# Shaping a nanobody against programmed cell death protein 6

Target, programmed cell death protein 6: MAYHTGSPYRGQPQQQPAPDQVERRLSLLNNNDYLLSVGTWTPFNPVTVRSIISMFDRENKGGVNFNEFAGVWKYITDWQNIFRTYDRDNSGFIDKNELKQALTGFGYRLSDQFYNTLIEKFDRQRKGQVAFDDFIQCCIVLQRLTDVFRRYDTDQDGWIQVSYEQYLSMVFNVV

Starting nanobody: DVQLVESGGGLVQPGGSLRLSCAASESIFGPFRYAWYRQGPGEQRELVAVIDSVDDTEYADSVKGRFTISRDNAKNMVYLLMSNLRPEDTAVYYCNRGPLGPWGQGTQVTVSS

Computed backbone of the complex, before any changes:
Amino acid sequence: MAYHTGSPYRGQPQQQPAPDQVERRLSLLNNNDYLLSVGTWTPFNPVTVRSIISMFDRENKGGVNFNEFAGVWKYITDWQNIFRTYDRDNSGFIDKNELKQALTGFGYRLSDQFYNTLIEKFDRQRKGQVAFDDFIQCCIVLQRLTDVFRRYDTDQDGWIQVSYEQYLSMVFNVV
Amino acid sequence: DVQLVESGGGLVQPGGSLRLSCAASESIFGPFRYAWYRQGPGEQRELVAVIDSVDDTEYADSVKGRFTISRDNAKNMVYLLMSNLRPEDTAVYYCNRGPLGPWGQGTQVTVSS
Repeated sequence: MAYHTGSPYRGQPQQQPAPDQVERRLSLLNNNDYLLSVGTWTPFNPVTVRSIISMFDRENKGGVNFNEFAGVWKYITDWQNIFRTYDRDNSGFIDKNELKQALTGFGYRLSDQFYNTLIEKFDRQRKGQVAFDDFIQCCIVLQRLTDVFRRYDTDQDGWIQVSYEQYLSMVFNVV
Repeated sequence: DVQLVESGGGLVQPGGSLRLSCAASESIFGPFRYAWYRQGPGEQRELVAVIDSVDDTEYADSVKGRFTISRDNAKNMVYLLMSNLRPEDTAVYYCNRGPLGPWGQGTQVTVSS
């Protein structure tokens, strides 16, 4: 019989971890200790983890509960599926051209030189490529900057005029 | 090549309601932020509402309390529920994912007696 294969250990609707296993996983995530990348055991970028936690932490309590954790896992899984589309050699990294393809597909229209800036800012490993966790951070930051820009670009021409105090307010919404 | 298809527009009297829909045809939907924009006759396109990946919302002052943006990640849909419509809400409404495009064909909303 050709149907004897192992099934996934997680994600099945009728399987629930024991209460202490759930609390341990939440504690690991909430303390920025650990979030495994598929295919590596490298710890996740702590800045990225905190960015994601803050997105799902509705009560601003410094961590996520069980229901919010399911949202975090789905969010990361969606980004993994996107990243794999562009990481064609399955190296765990995407280069400048692959990053350009990804962000262009997301709706960004940026110069080639700006992609050099993105690699410089987000490639923590200094390989000229971005790992999955740094890619997520790049996307989160770009989305935040875009939202702040949209609030001031009232005529949607891609240009804004802001006072010094407005500029400070924009930066503080992102940092 | 992402395609966003808007629908649900129509002719409605002042004070009426409509629900607009935006369907994403090709891509993973969940982690992105979506927005509704509108463009009236001879006017520039303006932002109406934004919804992020965790359902946090933001609205233009002109529509706060009357419009509600929502999303259904299982169906890859974004919605705009428009209530208490006014003639100044008459516009082509566009759904969008990118900061300045690409734009779909839009859906016409006309509010007149």

The site is largely helical. The nanobody's CDR1 loop covers a hydrophobic patch around target Y75, W79, I82 and F106, while CDR2 meets target M55, F56 and R58. CDR3 lies between target G105 to Y108 and a more polar stretch, target T146 to G158. Both chains are numbered sequentially, without an antibody numbering scheme.

Every structure and every effect on binding here is a computational judgment of a predicted interface, not a measurement. Each design is built on the current lead, initially the starting nanobody, and compared with it.

## CDR1 and CDR3 across the site

Design 1. What happens when the nanobody takes F32->G in CDR1 and R97->S in CDR3?

Result: It is predicted to bind more weakly. F32 rests against target W79, I82 and F106, whereas glycine only grazes target Q143, probably leaving that patch poorly covered. S97 trades a hydrogen bond to the backbone of target G105 for one to F106.

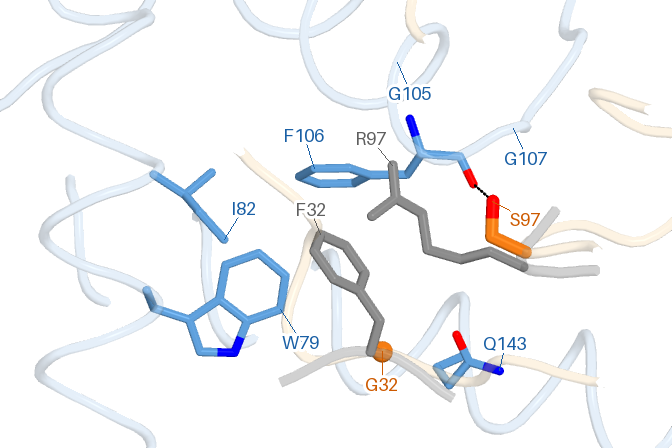
R97->S and F32->G near target W79, I82, G105 and F106, with old side chains gray, new ones orange and target residues blue. Each close-up shows one of several predicted models, with close polar atoms joined by dashes; the text goes by what most predictions agree on, which may be fewer bonds.

Design 2. How do R33->V in CDR1, D55->I in CDR2, and R97->N and L100->V in CDR3 fare?

Result: Predicted binding is sharply reduced, and the nanobody cannot be placed reliably. Valine cannot reproduce the salt bridge from R33 to target D147, and asparagine has less reach than R97 toward target G105. No single substitution can be blamed.

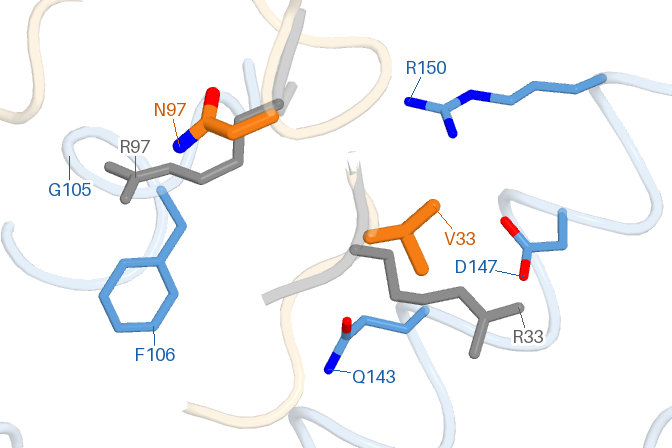
R33->V and R97->N, laid onto the earlier design's pose, near target G105, Q143 and D147.

Design 3. What follows from G30->S and P31->E in CDR1, with R97->Y and L100->Y?

Result: The design is far inferior by the score, with no dependable placement. In the current lead, P31 nestles among target Y75, D78 and W79. Glutamate would bring negative charge beside that aspartate, although the bulky tyrosines could also be responsible.

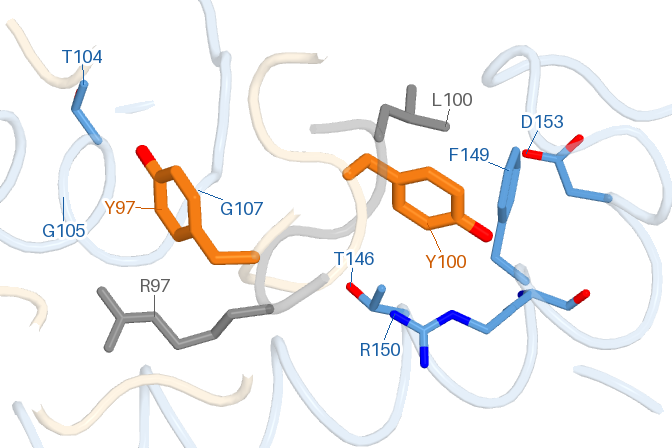
L100->Y and R97->Y near target G105, G107, F149 and R150.

Design 4. What do F32->Y and, in CDR3, G101->A do?

Result: Predicted binding falls steeply, leaving the pose uncertain. Tyrosine adds a hydroxyl where F32 meets hydrophobic target side chains, and alanine restricts the backbone near target G107. Either small addition might be hard to accommodate.

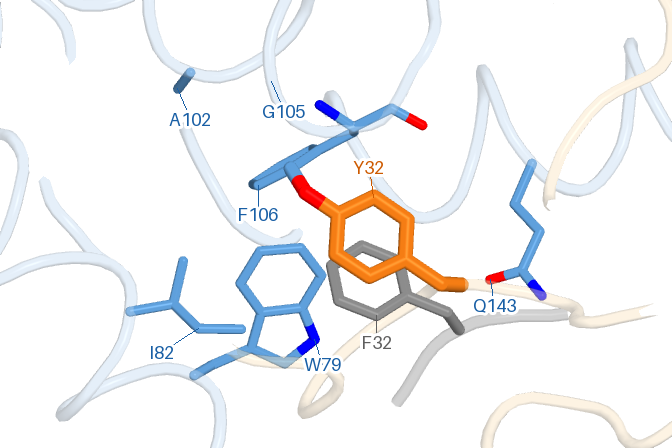
F32->Y near target W79, I82 and F106.

Design 5. What if the loop prolines change, through P31->S and P99->W?

Result: The pair is predicted to destabilize the complex greatly, and no clear binding mode emerges. Serine offers less nonpolar surface to target Y75 and W79, while tryptophan may be too large for the place P99 holds beside target G107, Y108 and T146.

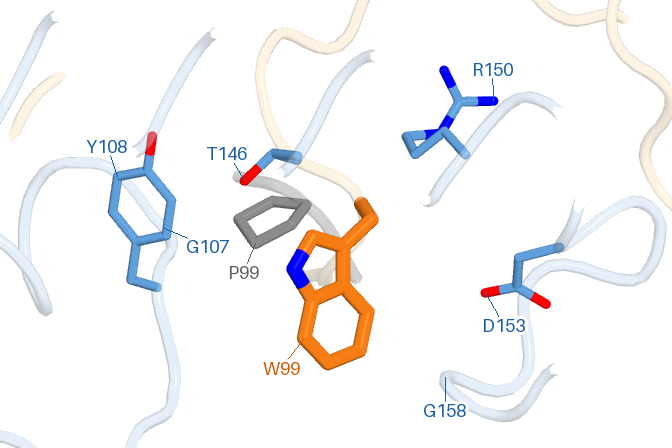
P99->W near target G107, Y108 and T146.

Design 6. How does CDR1 respond to I28->W and P31->F?

Result: This nanobody is predicted to bind much more weakly, with its position unresolved. I28 and P31 both lie against the target helix carrying D78, so the larger rings may crowd it.

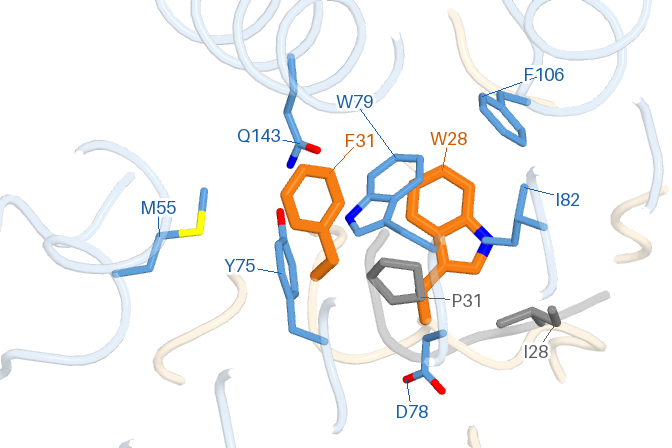
P31->F and I28->W near target Y75, D78, W79 and I82.

Design 7. What comes of I28->F with P99->F?

Result: Predicted binding is improved, and this becomes the current lead. Binder position 28 keeps target I82 and exchanges D78 and N81 for T85. Binder position 99 keeps target T146 and shifts from G107 and Y108 to F149 and R150. The phenyl rings plausibly reach surface that the smaller residues cannot, though their separate contributions are unknown.

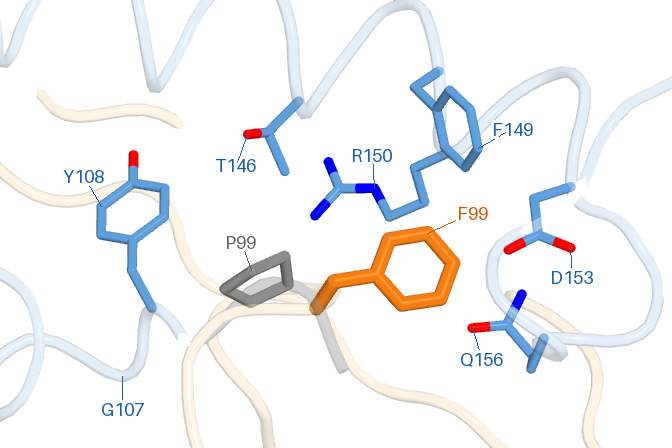
P99->F near target Y108, T146, F149 and R150.

## Binder position 99 and the other loops

Design 8. With F28 and F99 in place, what do F32->I and F99->L do?

Result: By the score the design is far inferior, and its pose is unreliable. The substitutions remove aromatic rings that face target W79 and F106 on one side and target F149 on the other. Staying hydrophobic is apparently not enough for this pair.

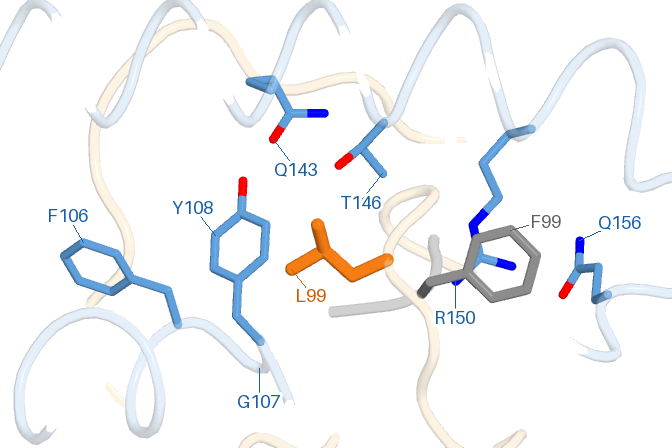
F99->L near target Y108, T146 and R150.

Design 9. What is the effect of V54->D in CDR2 with F99->A?

Result: Much weaker binding is predicted, without a settled placement. Aspartate puts a charge where V54 touches target F56, and alanine is too short to cover target T146, F149 and R150 as F99 does. Both could cost nonpolar contact.

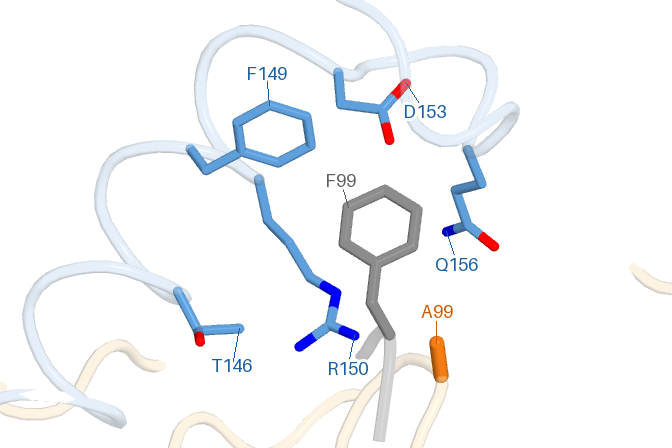
F99->A near target T146, F149 and R150.

Design 10. How does D56->E in CDR2 combine with F99->L?

Result: The nanobody is predicted to bind more tightly, and both substitutions enter the current lead. L99 turns toward target G107 and Y108, while binder Y37 and L100 pick up target R150 and F149, respectively. E56 loses the salt bridge that D56 makes with target R58. Repacking may compensate, but the contacts do not clearly explain the gain.

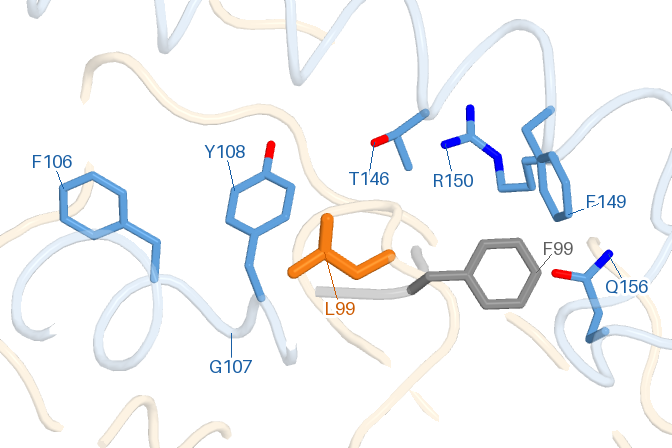
F99->L near target G107, Y108, F149 and R150.

## CDR1 against the target helices

Design 11. What happens with F28->M and P31->K?

Result: Predicted binding is greatly reduced, and no trustworthy pose remains. Methionine gives up the ring lying along target I82, T85 and Y86. Lysine, despite nearby target D78, may be too long and polar for the largely hydrophobic niche of P31.

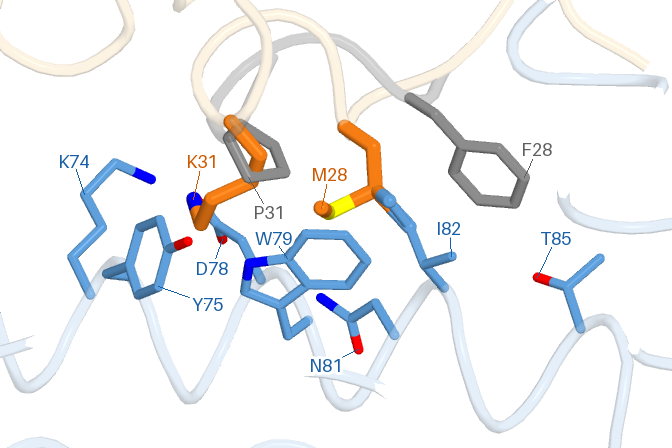
P31->K and F28->M near target Y75, D78, W79 and I82.

Design 12. How do F32->I and R33->K compare with the current lead?

Result: They are predicted to destabilize the complex severely. I32 retains target W79 and F106 but loses I82. K33 preserves the salt bridge to target D147 but lacks the hydrogen bond to Q143. Since design 8 shares F32->I, suspicion falls on the missing ring, though neither design isolates it.

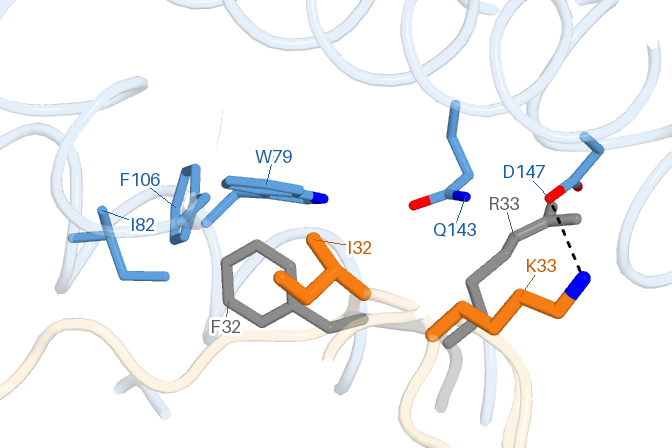
F32->I and R33->K near target W79, I82, F106 and D147.

Design 13. What about F28->D, with S53->L in CDR2?

Result: The design is inferior by the score. D28 only brushes target I82 and loses T85 and Y86. L53 adds target F56 to the existing Y75 contact, but that seemingly cannot offset replacing a broad ring with a short, charged side chain.

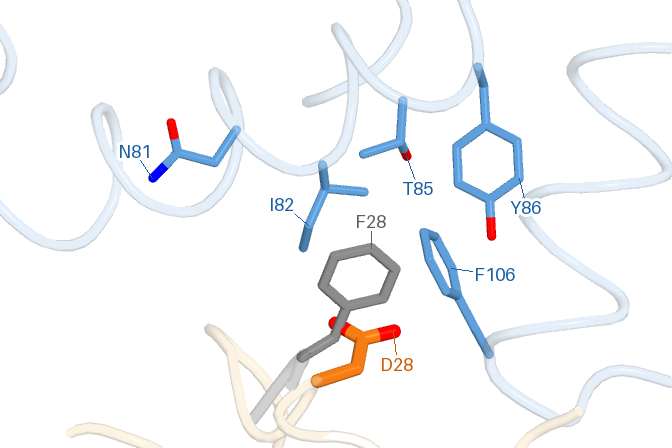
F28->D near target I82, T85 and Y86.

Design 14. What do F32->R and R33->P bring?

Result: Predicted binding drops heavily, and the nanobody's placement is uncertain. Arginine would push a charge into the hydrophobic patch around target W79. Proline removes the side chain that bonds to target Q143 and D147, and may distort the loop.

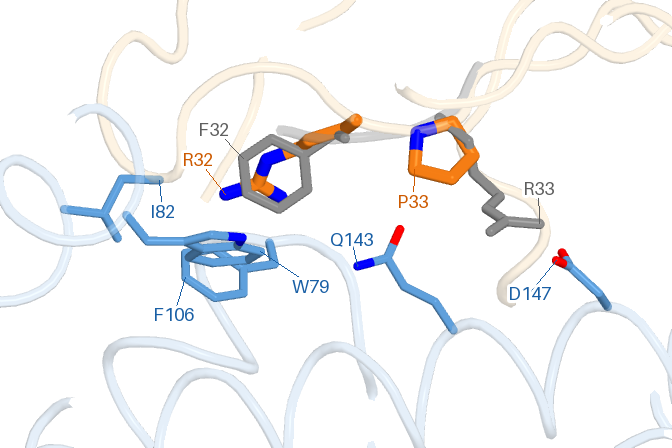
F32->R and R33->P, laid onto the earlier design's pose, near target W79, F106, Q143 and D147.

Design 15. What is the net effect of F28->L, P31->V and R33->G, with E58->R in CDR2?

Result: Predicted binding is essentially unchanged, so the current lead stays. L28 contacts target I82 and F106, and V31 keeps the neighbors of P31 while adding a backbone hydrogen bond to target Q143. G33 loses the salt bridge to target D147, which R58 takes over at the price of sitting near the positive target R150 and R151. Gains and losses may cancel.

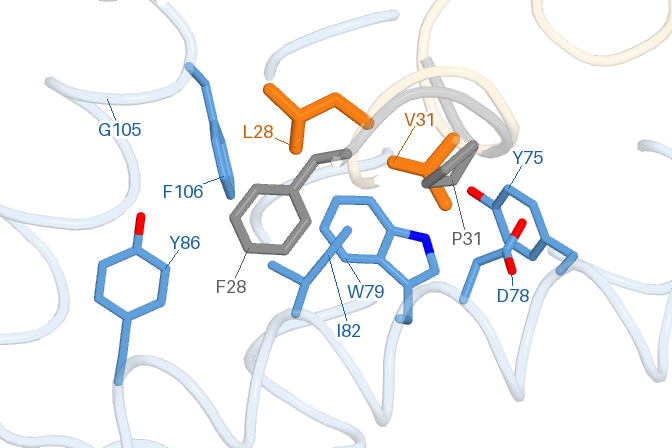
P31->V and F28->L near target Y75, W79, I82 and F106.

## CDR2 and the CDR3 contact surface

Design 16. How does the nanobody fare with R33->S, S53->P, D55->G and L99->F?

Result: The set is predicted to stabilize the complex and becomes the current lead. F99 lies against target Y108, T146, F149, R150, D153 and Q156, and its backbone hydrogen bonds to that of target G107 and R109. S33 replaces the salt bridge to target D147 with a hydrogen bond, P53 touches target M55 as well as Y75, and G55 has no steady partner. A better seated CDR3 is a plausible cause, but credit belongs to the set.

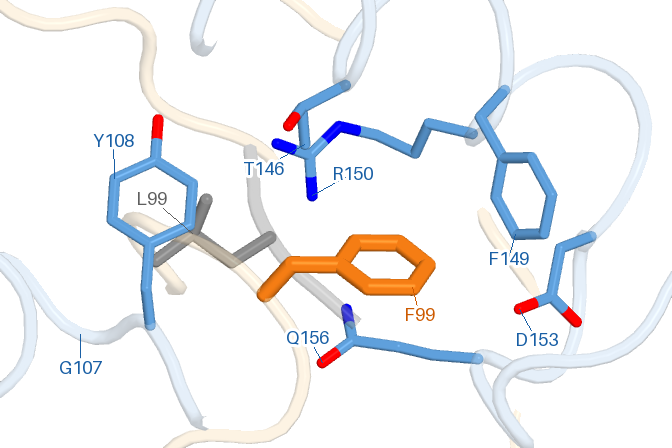
L99->F near target G107, Y108, F149, R150 and Q156.

Design 17. What follows from D52->N, P53->S and E56->S in CDR2, with F99->L?

Result: The design is predicted to bind far more weakly. L99 keeps only target F149 and R150, losing the backbone bonds, and binder L100 lets go of target Q156. S53 scarcely reaches target M55 and Y75, while N52 and S56 make little or no contact. Because F99->L accompanies a gain in design 10, its effect may depend on context, or the CDR2 changes may drive this loss.

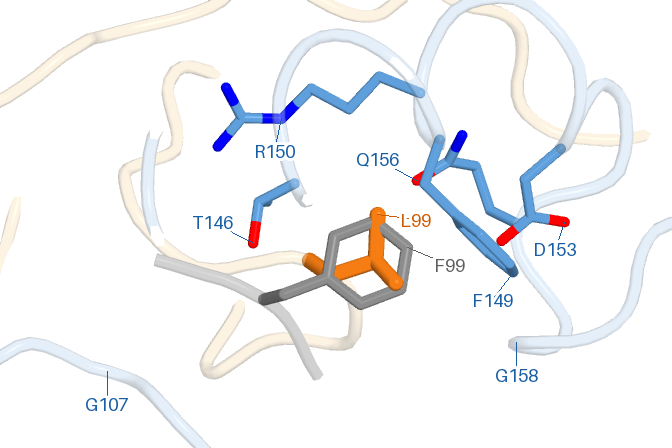
F99->L near target G107, F149, R150 and Q156.

## The whole interface

The best overall is design 16, predicted to bind far more tightly than the start. It carries I28->F, R33->S, S53->P, D55->G, D56->E and P99->F.

Its sequence: DVQLVESGGGLVQPGGSLRLSCAASESFFGPFSYAWYRQGPGEQRELVAVIDPVGETEYADSVKGRFTISRDNAKNMVYLLMSNLRPEDTAVYYCNRGFLGPWGQGTQVTVSS

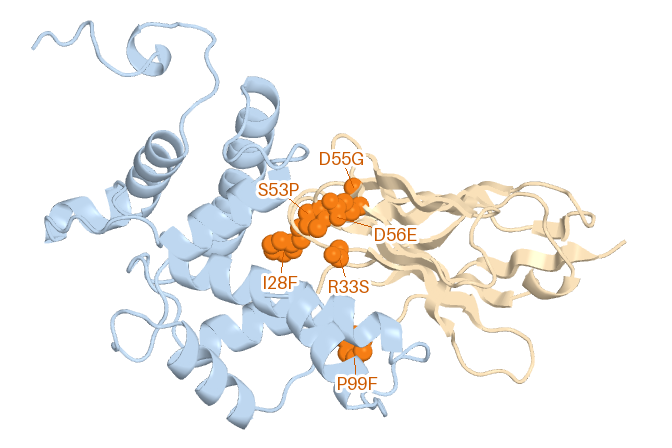
The final complex, with the target pale blue, the binder pale orange and side chains that differ from the start as orange spheres.

Substitutions always come in groups here, so preferences at single positions are inferences. In CDR1, the predictions favor nonpolar cover for the patch around target W79 and I82: phenylalanine at binder position 32, a compact residue such as proline or valine at 31, and phenylalanine, or perhaps leucine, at 28. Target D147 keeps a polar partner in every current lead, but serine at binder position 33 can serve in place of arginine.

In CDR3, they favor F99 between target Y108 and R150, with the loop's backbone bonded to target G107 and R109, although leucine serves in one setting. Binder R97 bonds to the backbone of target G105, and framework Y37 to target R150 and Q156. In CDR2, the favored design sets nonpolar P53 and V54 against target M55 and its neighbors, and pairs binder E58 with target R151.

The predictions disfavor designs that put charge at binder positions 28, 31, 32 or 54, tryptophan at 28 or 99, or any of the tested replacements for F32 or R97.